# A helical minibinder against a mosquito CARD domain-containing protein

Target, a CARD domain-containing protein from Culicinae: MADEVEEVYALLSRHRLTIIRELDQTNLIQILVKNSVINVEDEEQINSEVELEKRCDQLIEVVAKDGFEKFKQFCYAIETECSQLISDLINDKLSQSNEDSKEDTTALITDDYSMENGRTA

Starting binder, 83 residues: SPESEEIEEYIRKLRKIAWKLILQLIELRDIIKKKPDSEEIKEYEEEYNEIKEILEELLSFMREQGVDEKVIKQVDEIFKKLQ

A model of the two together, with the target as the first chain:
């Protein structure tokens, strides 16, 4: 759970500028409340901040605190309004997971084997 | 028009299903990679492959209906990374 919270927090933070834009240009917070992704207390906490950057920081904390489950609810709630943000977030998450997998499957030692094969063959 | 609204709602449901399947695949992939030696892994791998096939069929269906090219491209791009 803590690892998921850190992962989601980092993921959302990498896309901070896009989230700030959506906070400024859409009814993002109302959408999240309507879909029960955040509650009314969270909404009040976020909206108590005057600066969009601080609102974004609060939103990221609220969405990340319950890990991947809340992140999924976030994505489902905004898919109609902010589909590009969802696409960017998911692509970013997959890129991190794929990098870990590629390291595990570095059975591509063919670099060394190919070098030897080219010389011994 | 009432028929146009019905079609738009149908398309919206297809989009939501596509995103749900994508996120489900990602979650299963994370589980599989986290516990590679678990006996449960076989069940997760089977579920992953079945959902992958369902998503392929859904994307094909959405293309045939002329549905929402933007979402199809977004989902397809992500799907390539899962493969």
């Amino acid at each position: 759970m803590a690892d998921e919270v850190e992962e989601v927090y980092a993921l959302l933070s990498r896309h901070r500028l896009t989230i700030i834009r959506e906070l400024d240009q859409t009814n993002l917070i109302q959408i999240l409340v309507k879909n029960s992704v955040i509650n009314v207390e969270d909404e009040e906490q976020i909206n108590s901040e005057v600066e969009l950057e601080k609102r974004c920081d609060q939103l990221i904390e609220v969405v990340a605190k319950d890990g991947f489950e809340k992140f999924k609810q976030f994505c489902y709630a905004i898919e109609t309004e902010c589909s590009q943000l969802i696409s960017d977030l998911i692509n970013d998450k997959l890129s991190q997971s794929n990098e870990d997998s590629k390291e595990d499957t570095t059975a591509l030692i063919t670099d060394d084997y190919s070098m030897e094969n080219g010389r011994t063959a | 028009s009432p028929e146009s609204e019905e079609i738009e709602e149908y398309i919206r449901k297809l989009r939501k299903i596509a995103w749900k399947l994508i996120l489900q695949l990602i979650e299963l992939r994370d589980i599989i990679k986290k516990k590679p030696d678990s006996e449960e892994i076989k069940e997760y791998e089977e579920e992953y492959n079945e959902i992958k096939e369902i998503l392929e069929e859904l994307l094909s269906f959405m293309r045939e209906q002329g549905v929402d090219e933007k979402v199809i491209k977004q989902v397809d791009e992500i799907f390539k990374k899962l493969q």

The site was largely helical, with the target's Phe68, Tyr76, Ile90 and Leu94 offering nonpolar surface among charged and polar neighbors. The binder met it with helices 1 and 3. All structures and binding changes here were computed by evaluating predicted interfaces, and none was measured. Each design was built on, and compared with, the best so far, called the template.

## The polar edges and the Ile90 patch

The first design, Lys81Ser, replaced a helix 3 lysine that hydrogen-bonded to the target's Asn91, Ser95 and Asn98 and lay against Leu94. What happened to predicted binding was that it stayed about level, so the template stood. Serine only grazed Leu94, suggesting that the lysine's exposed hydrogen bonds had brought little net benefit.

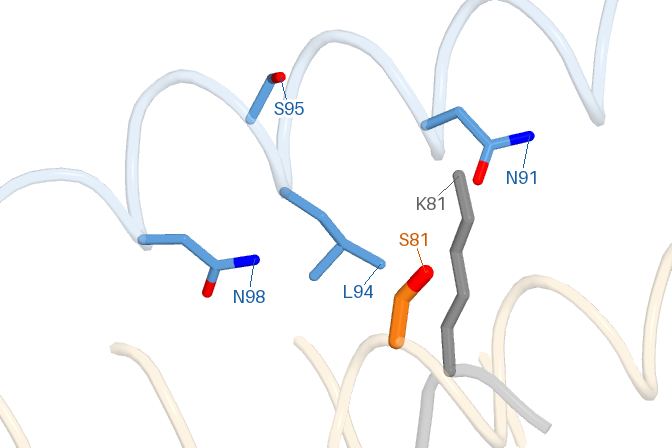
Lys81Ser near the target's Asn91, Leu94, Ser95 and Asn98, with the old side chain gray, the new one orange and target residues blue. Each close-up shows one of several predicted models, with close polar atoms joined by dashes; some don't hold up in repeat predictions, and the text doesn't count them.

Glu27Tyr changed a helix 1 glutamate that touched the target's Phe68, sat near the like-charged Glu69 and formed a salt bridge with Lys72. Per the model, binding moved downward. Tyrosine kept the Phe68 contact, but losing the bridge probably cost more than was saved in repulsion.

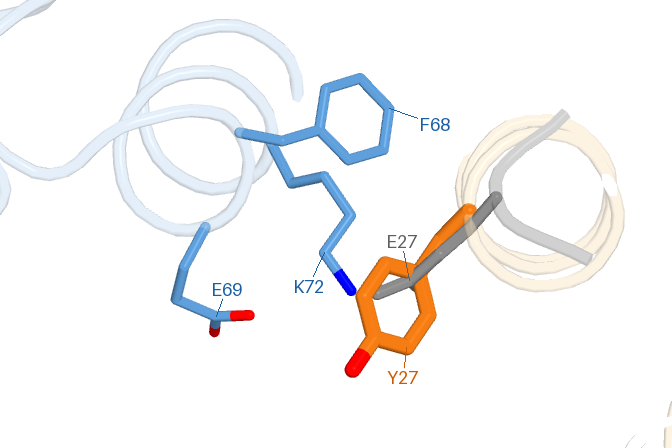
Glu27Tyr beside the target's Phe68, Glu69 and Lys72.

Arg15Lys/Ile22His/Ile78Ser altered the binder's salt bridge to the target's Glu79 and two isoleucines resting on Ile90, with Ile78 also reaching Leu94. The short version was likely much worse binding. No reliable pose emerged. Polar groups on a greasy patch were a plausible cause, though the three replacements could not be separated.

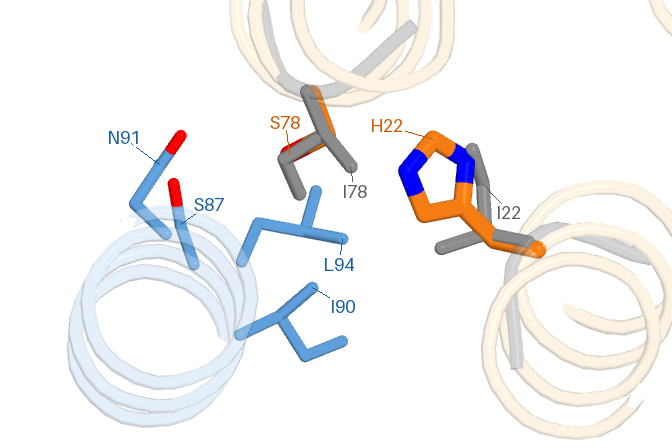
Ile78Ser and Ile22His, laid onto the earlier pose, by the target's Ser87, Ile90, Asn91 and Leu94.

Gln74Arg lengthened a helix 3 residue that touched the target's Ser83 and Ser87 and hydrogen-bonded to Gln84. The predicted call was no real change, and it was not kept. Arginine bonded to both Ser83 and Gln84, so this rim seemed to accept either long polar side chain.

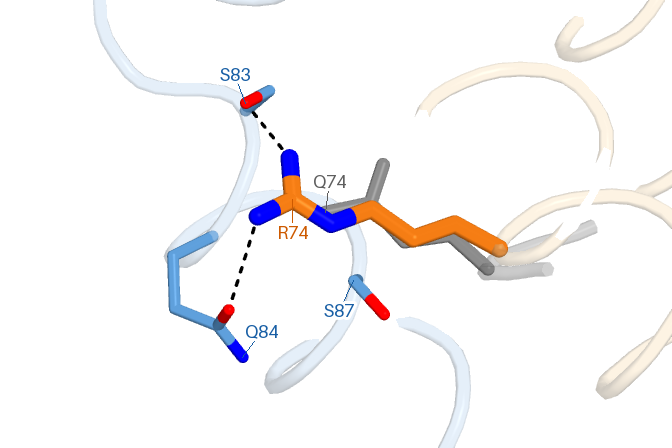
Gln74Arg with the target's Ser83, Gln84 and Ser87.

Ile78Leu reshaped the binder's contact with the target's Ile90 and Leu94. There was reason to expect weaker binding. Leucine retained both partners and added Asn91, so the contacts did not explain the loss; isoleucine's branching may simply have fitted better.

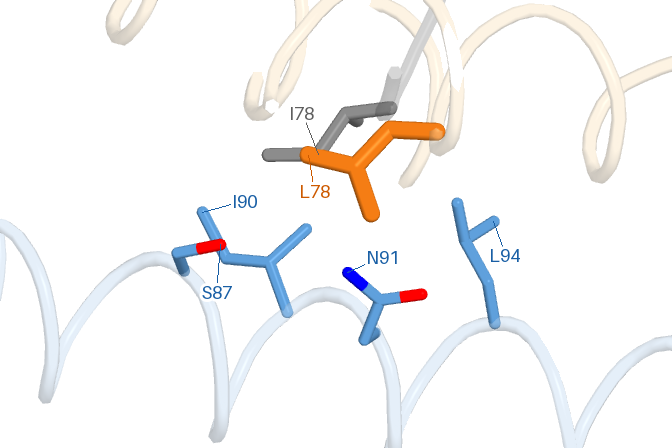
Ile78Leu among the target's Ser87, Ile90, Asn91 and Leu94.

Lys81Arg returned to the lysine facing the target's Asn91, Leu94, Ser95 and Asn98. Predicted binding went up, and this became the template. Arginine gave up Asn98, kept the others and added a hydrogen bond to the Asn91 backbone. Its guanidinium group, able to donate in several directions, probably anchored this edge as neither lysine nor serine could.

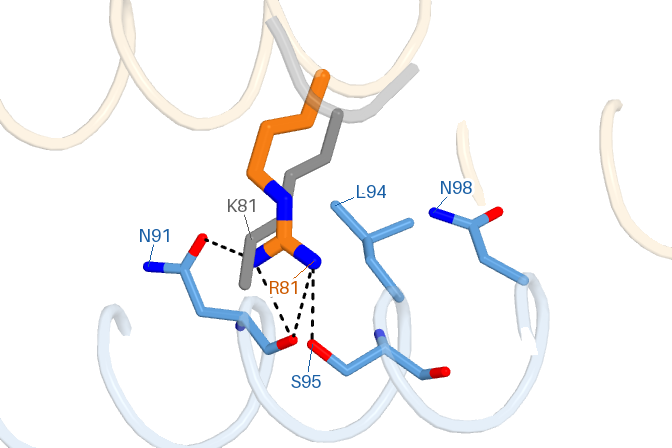
Lys81Arg near the target's Asn91, Leu94, Ser95 and Asn98.

## Along helix 1 and across to helix 3

Ile26Gln/Glu27Lys/Arg29Tyr changed binder residues that met, respectively, the target's Ile90 and Lys93, Phe68 and Lys72, and Asn98. Modelled binding moved sharply downward, and no dependable complex was found. A lysine facing the target's Lys72 and an amide in a nonpolar spot were both suspects, neither tested alone.

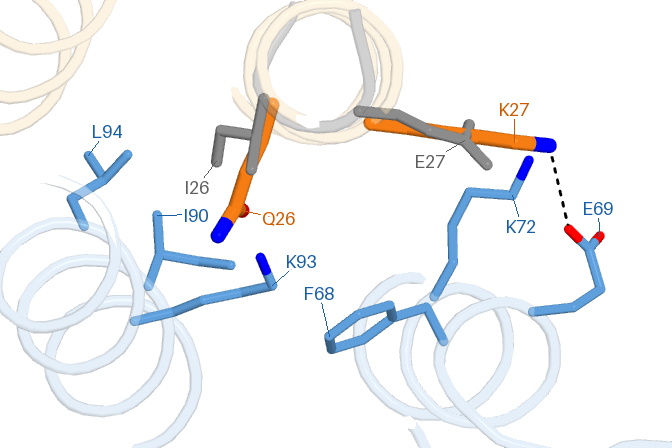
Ile26Gln and Glu27Lys with the target's Phe68, Glu69, Lys72, Ile90, Lys93 and Leu94.

Lys20Ile replaced a binder lysine lying against the target's Tyr76. In short, binding was likely worse. Isoleucine still touched the ring, but the binder's Lys16 lost contact with the target's Glu79. A long, flexible chain may have suited this edge better than a short, branched one.

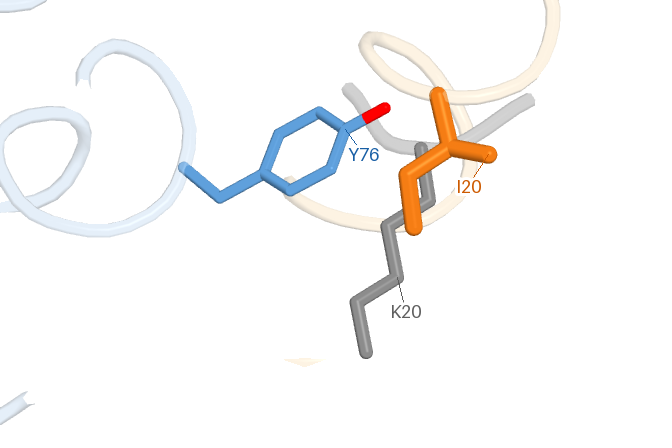
Lys20Ile against the target's Tyr76.

Arg15Lys/Asp30Glu/Arg81Asp involved the binder's salt bridges to the target's Glu79 and Lys93 and its hydrogen bonds to Asn91 and Ser95. The computed call was a large loss. Lys15 only brushed Glu79, Glu30 bonded to Ser97 instead of Lys93, and Asp81 kept just Leu94. Shedding several polar anchors together probably accounted for it.

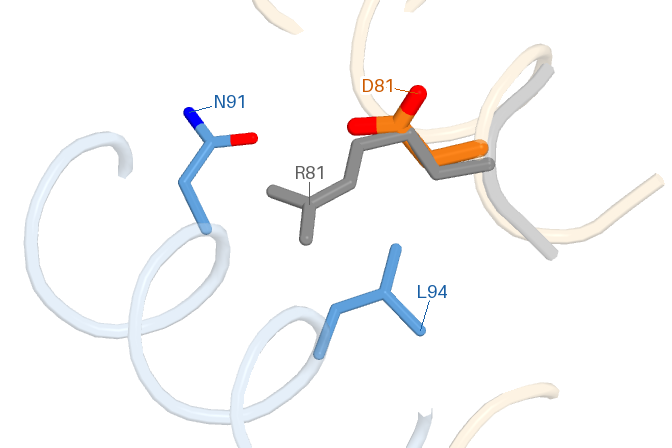
Arg81Asp by the target's Asn91 and Leu94, with the old binder laid onto the new pose.

Arg15Thr shortened the binder residue that paired with the target's Glu79. There was reason to expect that this weakened binding. Threonine scarcely reached the glutamate, and the missing salt bridge was the likely cost in this template.

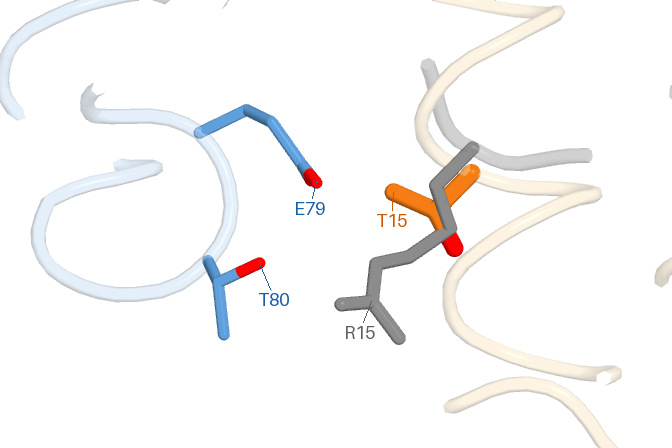
Arg15Thr near the target's Glu79 and Thr80.

Arg15Ile/Leu23Lys/Arg81Asn changed the binder's partners for the target's Glu79 and Asn91, along with a leucine nestled among Lys72, Tyr76 and Ile90. Predicted binding fell steeply. Lys23 left that pocket to pair with Glu79 and touch Ile109 and Thr110, while Ile15 met Thr80 and Asn81 hardly reached Asn91. A charge in the nonpolar center may have forced the rearrangement, although it was not isolated.

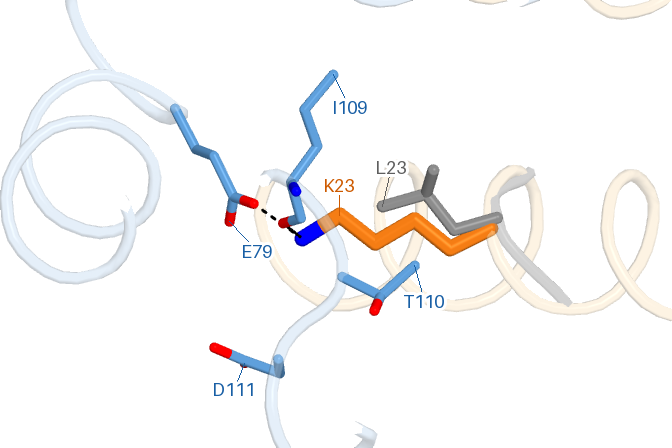
Leu23Lys with the target's Glu79, Ile109, Thr110 and Asp111, the old binder laid onto the new pose.

Lys16Gly/Lys33Asn/Ile78Tyr replaced binder residues touching the target's Glu79, Ser97 backbone and Ile90, respectively. Per the model, binding moved far downward. Tyr78 gained hydrogen bonds to Ser87 and Asn91, but Gly16 and Asn33 made little or no contact, and the binder's Trp19 came off Ser87. The bulky ring may have pried the surfaces apart, and glycine may have loosened the helix.

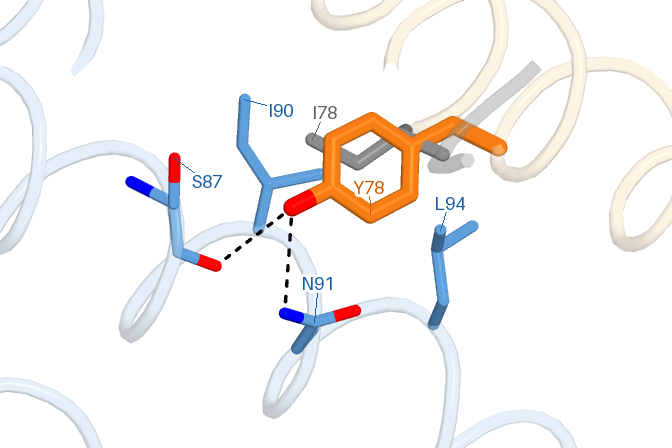
Ile78Tyr among the target's Ser87, Ile90, Asn91 and Leu94.

Ile26Val trimmed a methyl group from a binder residue touching the target's Ile90 and Lys93. The short version was likely better binding, and the design became the template. Valine met Phe68 and Lys93, while the binder's Arg29 gained contact with Leu94. The smaller nonpolar side chain perhaps let helix 1 settle more comfortably.

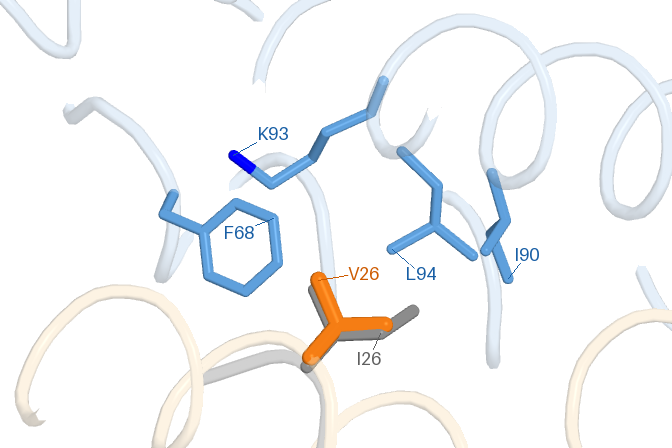
Ile26Val with the target's Phe68, Ile90, Lys93 and Leu94, the old binder laid onto the new pose.

## The periphery and the binder's own framework

Arg15Thr/Lys52Leu/Ile72Ala combined removal of the bridge to the target's Glu79 with replacements in binder helices 2 and 3, at positions lacking any lasting target contact. The predicted call was a gain, and all three entered the template. Thr15 again only grazed Glu79, Leu52 and Ala72 stayed clear of the target, and the binder's Ile78 picked up Ser87. Since Arg15Thr alone had hurt an earlier template, the other two may have adjusted the bundle, but neither could be credited individually.

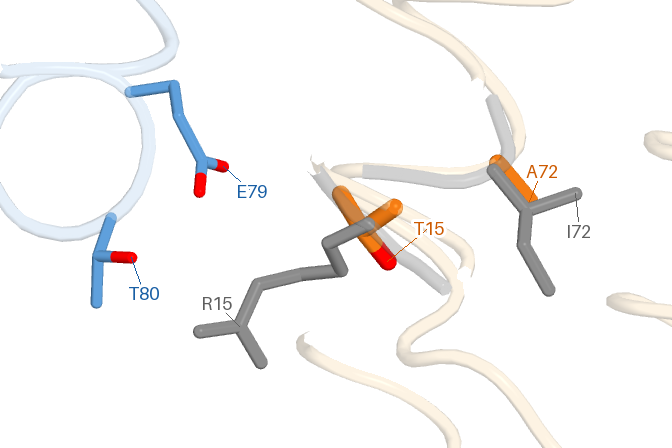
Arg15Thr and Ile72Ala, shown with the target's Glu79 and Thr80.

Phe79Tyr added a hydroxyl to a helix 3 residue that did not engage the target. Binding was expected to be neither stronger nor weaker, and the template stood. Tyrosine also stayed out of the interface, which fitted that result.

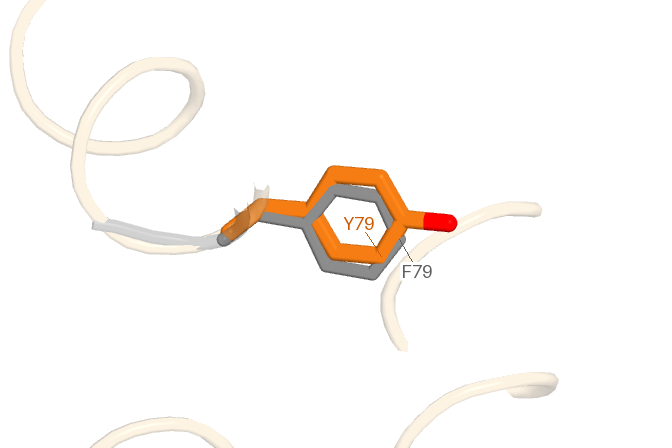
Phe79Tyr in the binder, with no target residue near enough to draw.

Gln24Asn shortened a helix 1 residue with no persistent target partner. Predicted binding stayed put, and the replacement was dropped. Asparagine did hydrogen-bond to the target's Lys72, but such an exposed bond probably offered little over one to water.

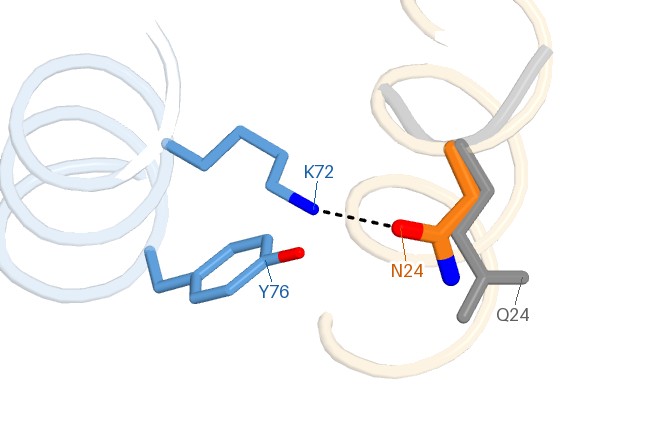
Gln24Asn near the target's Lys72 and Tyr76.

Glu77Arg/Arg81Leu/Leu82Phe changed a binder glutamate outside the interface, the arginine bonded to the target's Asn91 and Ser95, and a leucine on Leu94. Modelled binding moved a long way down. Leu81 and Phe82 both touched Leu94 and Arg77 skimmed Asn91, but the hydrogen bonds from position 81 were gone. That loss may have contributed, as may crowding by phenylalanine.

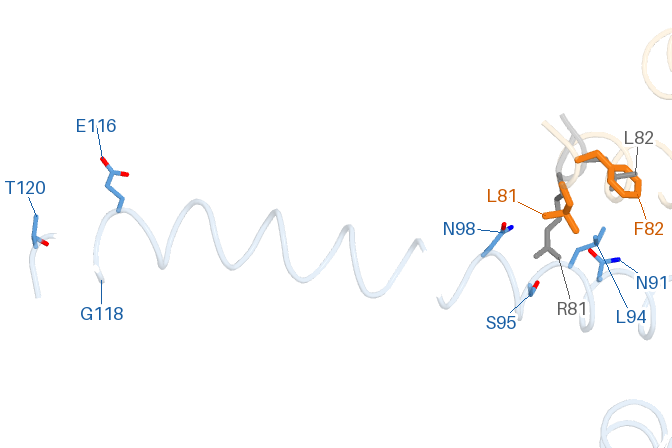
Arg81Leu and Leu82Phe with the target's Asn91, Leu94, Ser95, Asn98, Glu116, Gly118 and Thr120.

Val67Leu enlarged a binder loop residue that made no regular contact with the target. In brief, binding was likely worse. Leucine made none either, so the interface contacts offered no explanation.

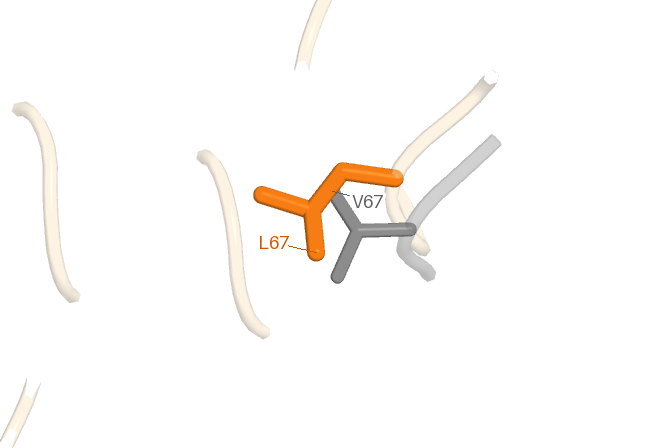
Val67Leu in the binder's loop, with no target residue near enough to draw.

## The interface as a whole

The best design carried Arg15Thr/Ile26Val/Lys52Leu/Ile72Ala/Lys81Arg. It had a confidently modelled interface and was predicted to bind far better than the starting binder.

Its sequence: SPESEEIEEYIRKLTKIAWKLILQLVELRDIIKKKPDSEEIKEYEEEYNEILEILEELLSFMREQGVDEKVAKQVDEIFKRLQ

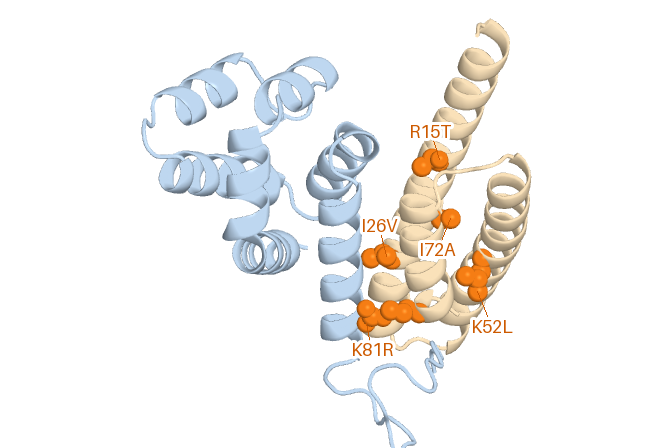
The final complex, with the target pale blue, the binder pale orange and side chains that differ from the start as orange spheres.

The predictions favored a closely fitted nonpolar center. The binder's Trp19, Ile22, Leu23 and Ile78 surrounded the target's Ile90, with Val26 on Phe68 and Leu82 on Leu94, although Trp19 itself was never varied. Shape mattered: valine was preferred to isoleucine at binder position 26, and isoleucine to leucine at 78.

Around that center, they favored arginine at binder position 81 for the target's Asn91 and Ser95, glutamate at 27 for Lys72, and lysine at 20 along Tyr76. Binder position 74 accepted glutamine or arginine. In the final model, the binder's Asp30 paired with the target's Lys93, Lys34 with Glu7, and Lys16 with Glu79, leaving Arg15 dispensable in that setting.

They argued against removing the acid at binder position 27 and, on the weaker evidence of combined replacements, against polar or bulkier residues in the center. An extra exposed hydrogen bond did not by itself improve predicted binding, while residues away from the target could still affect it.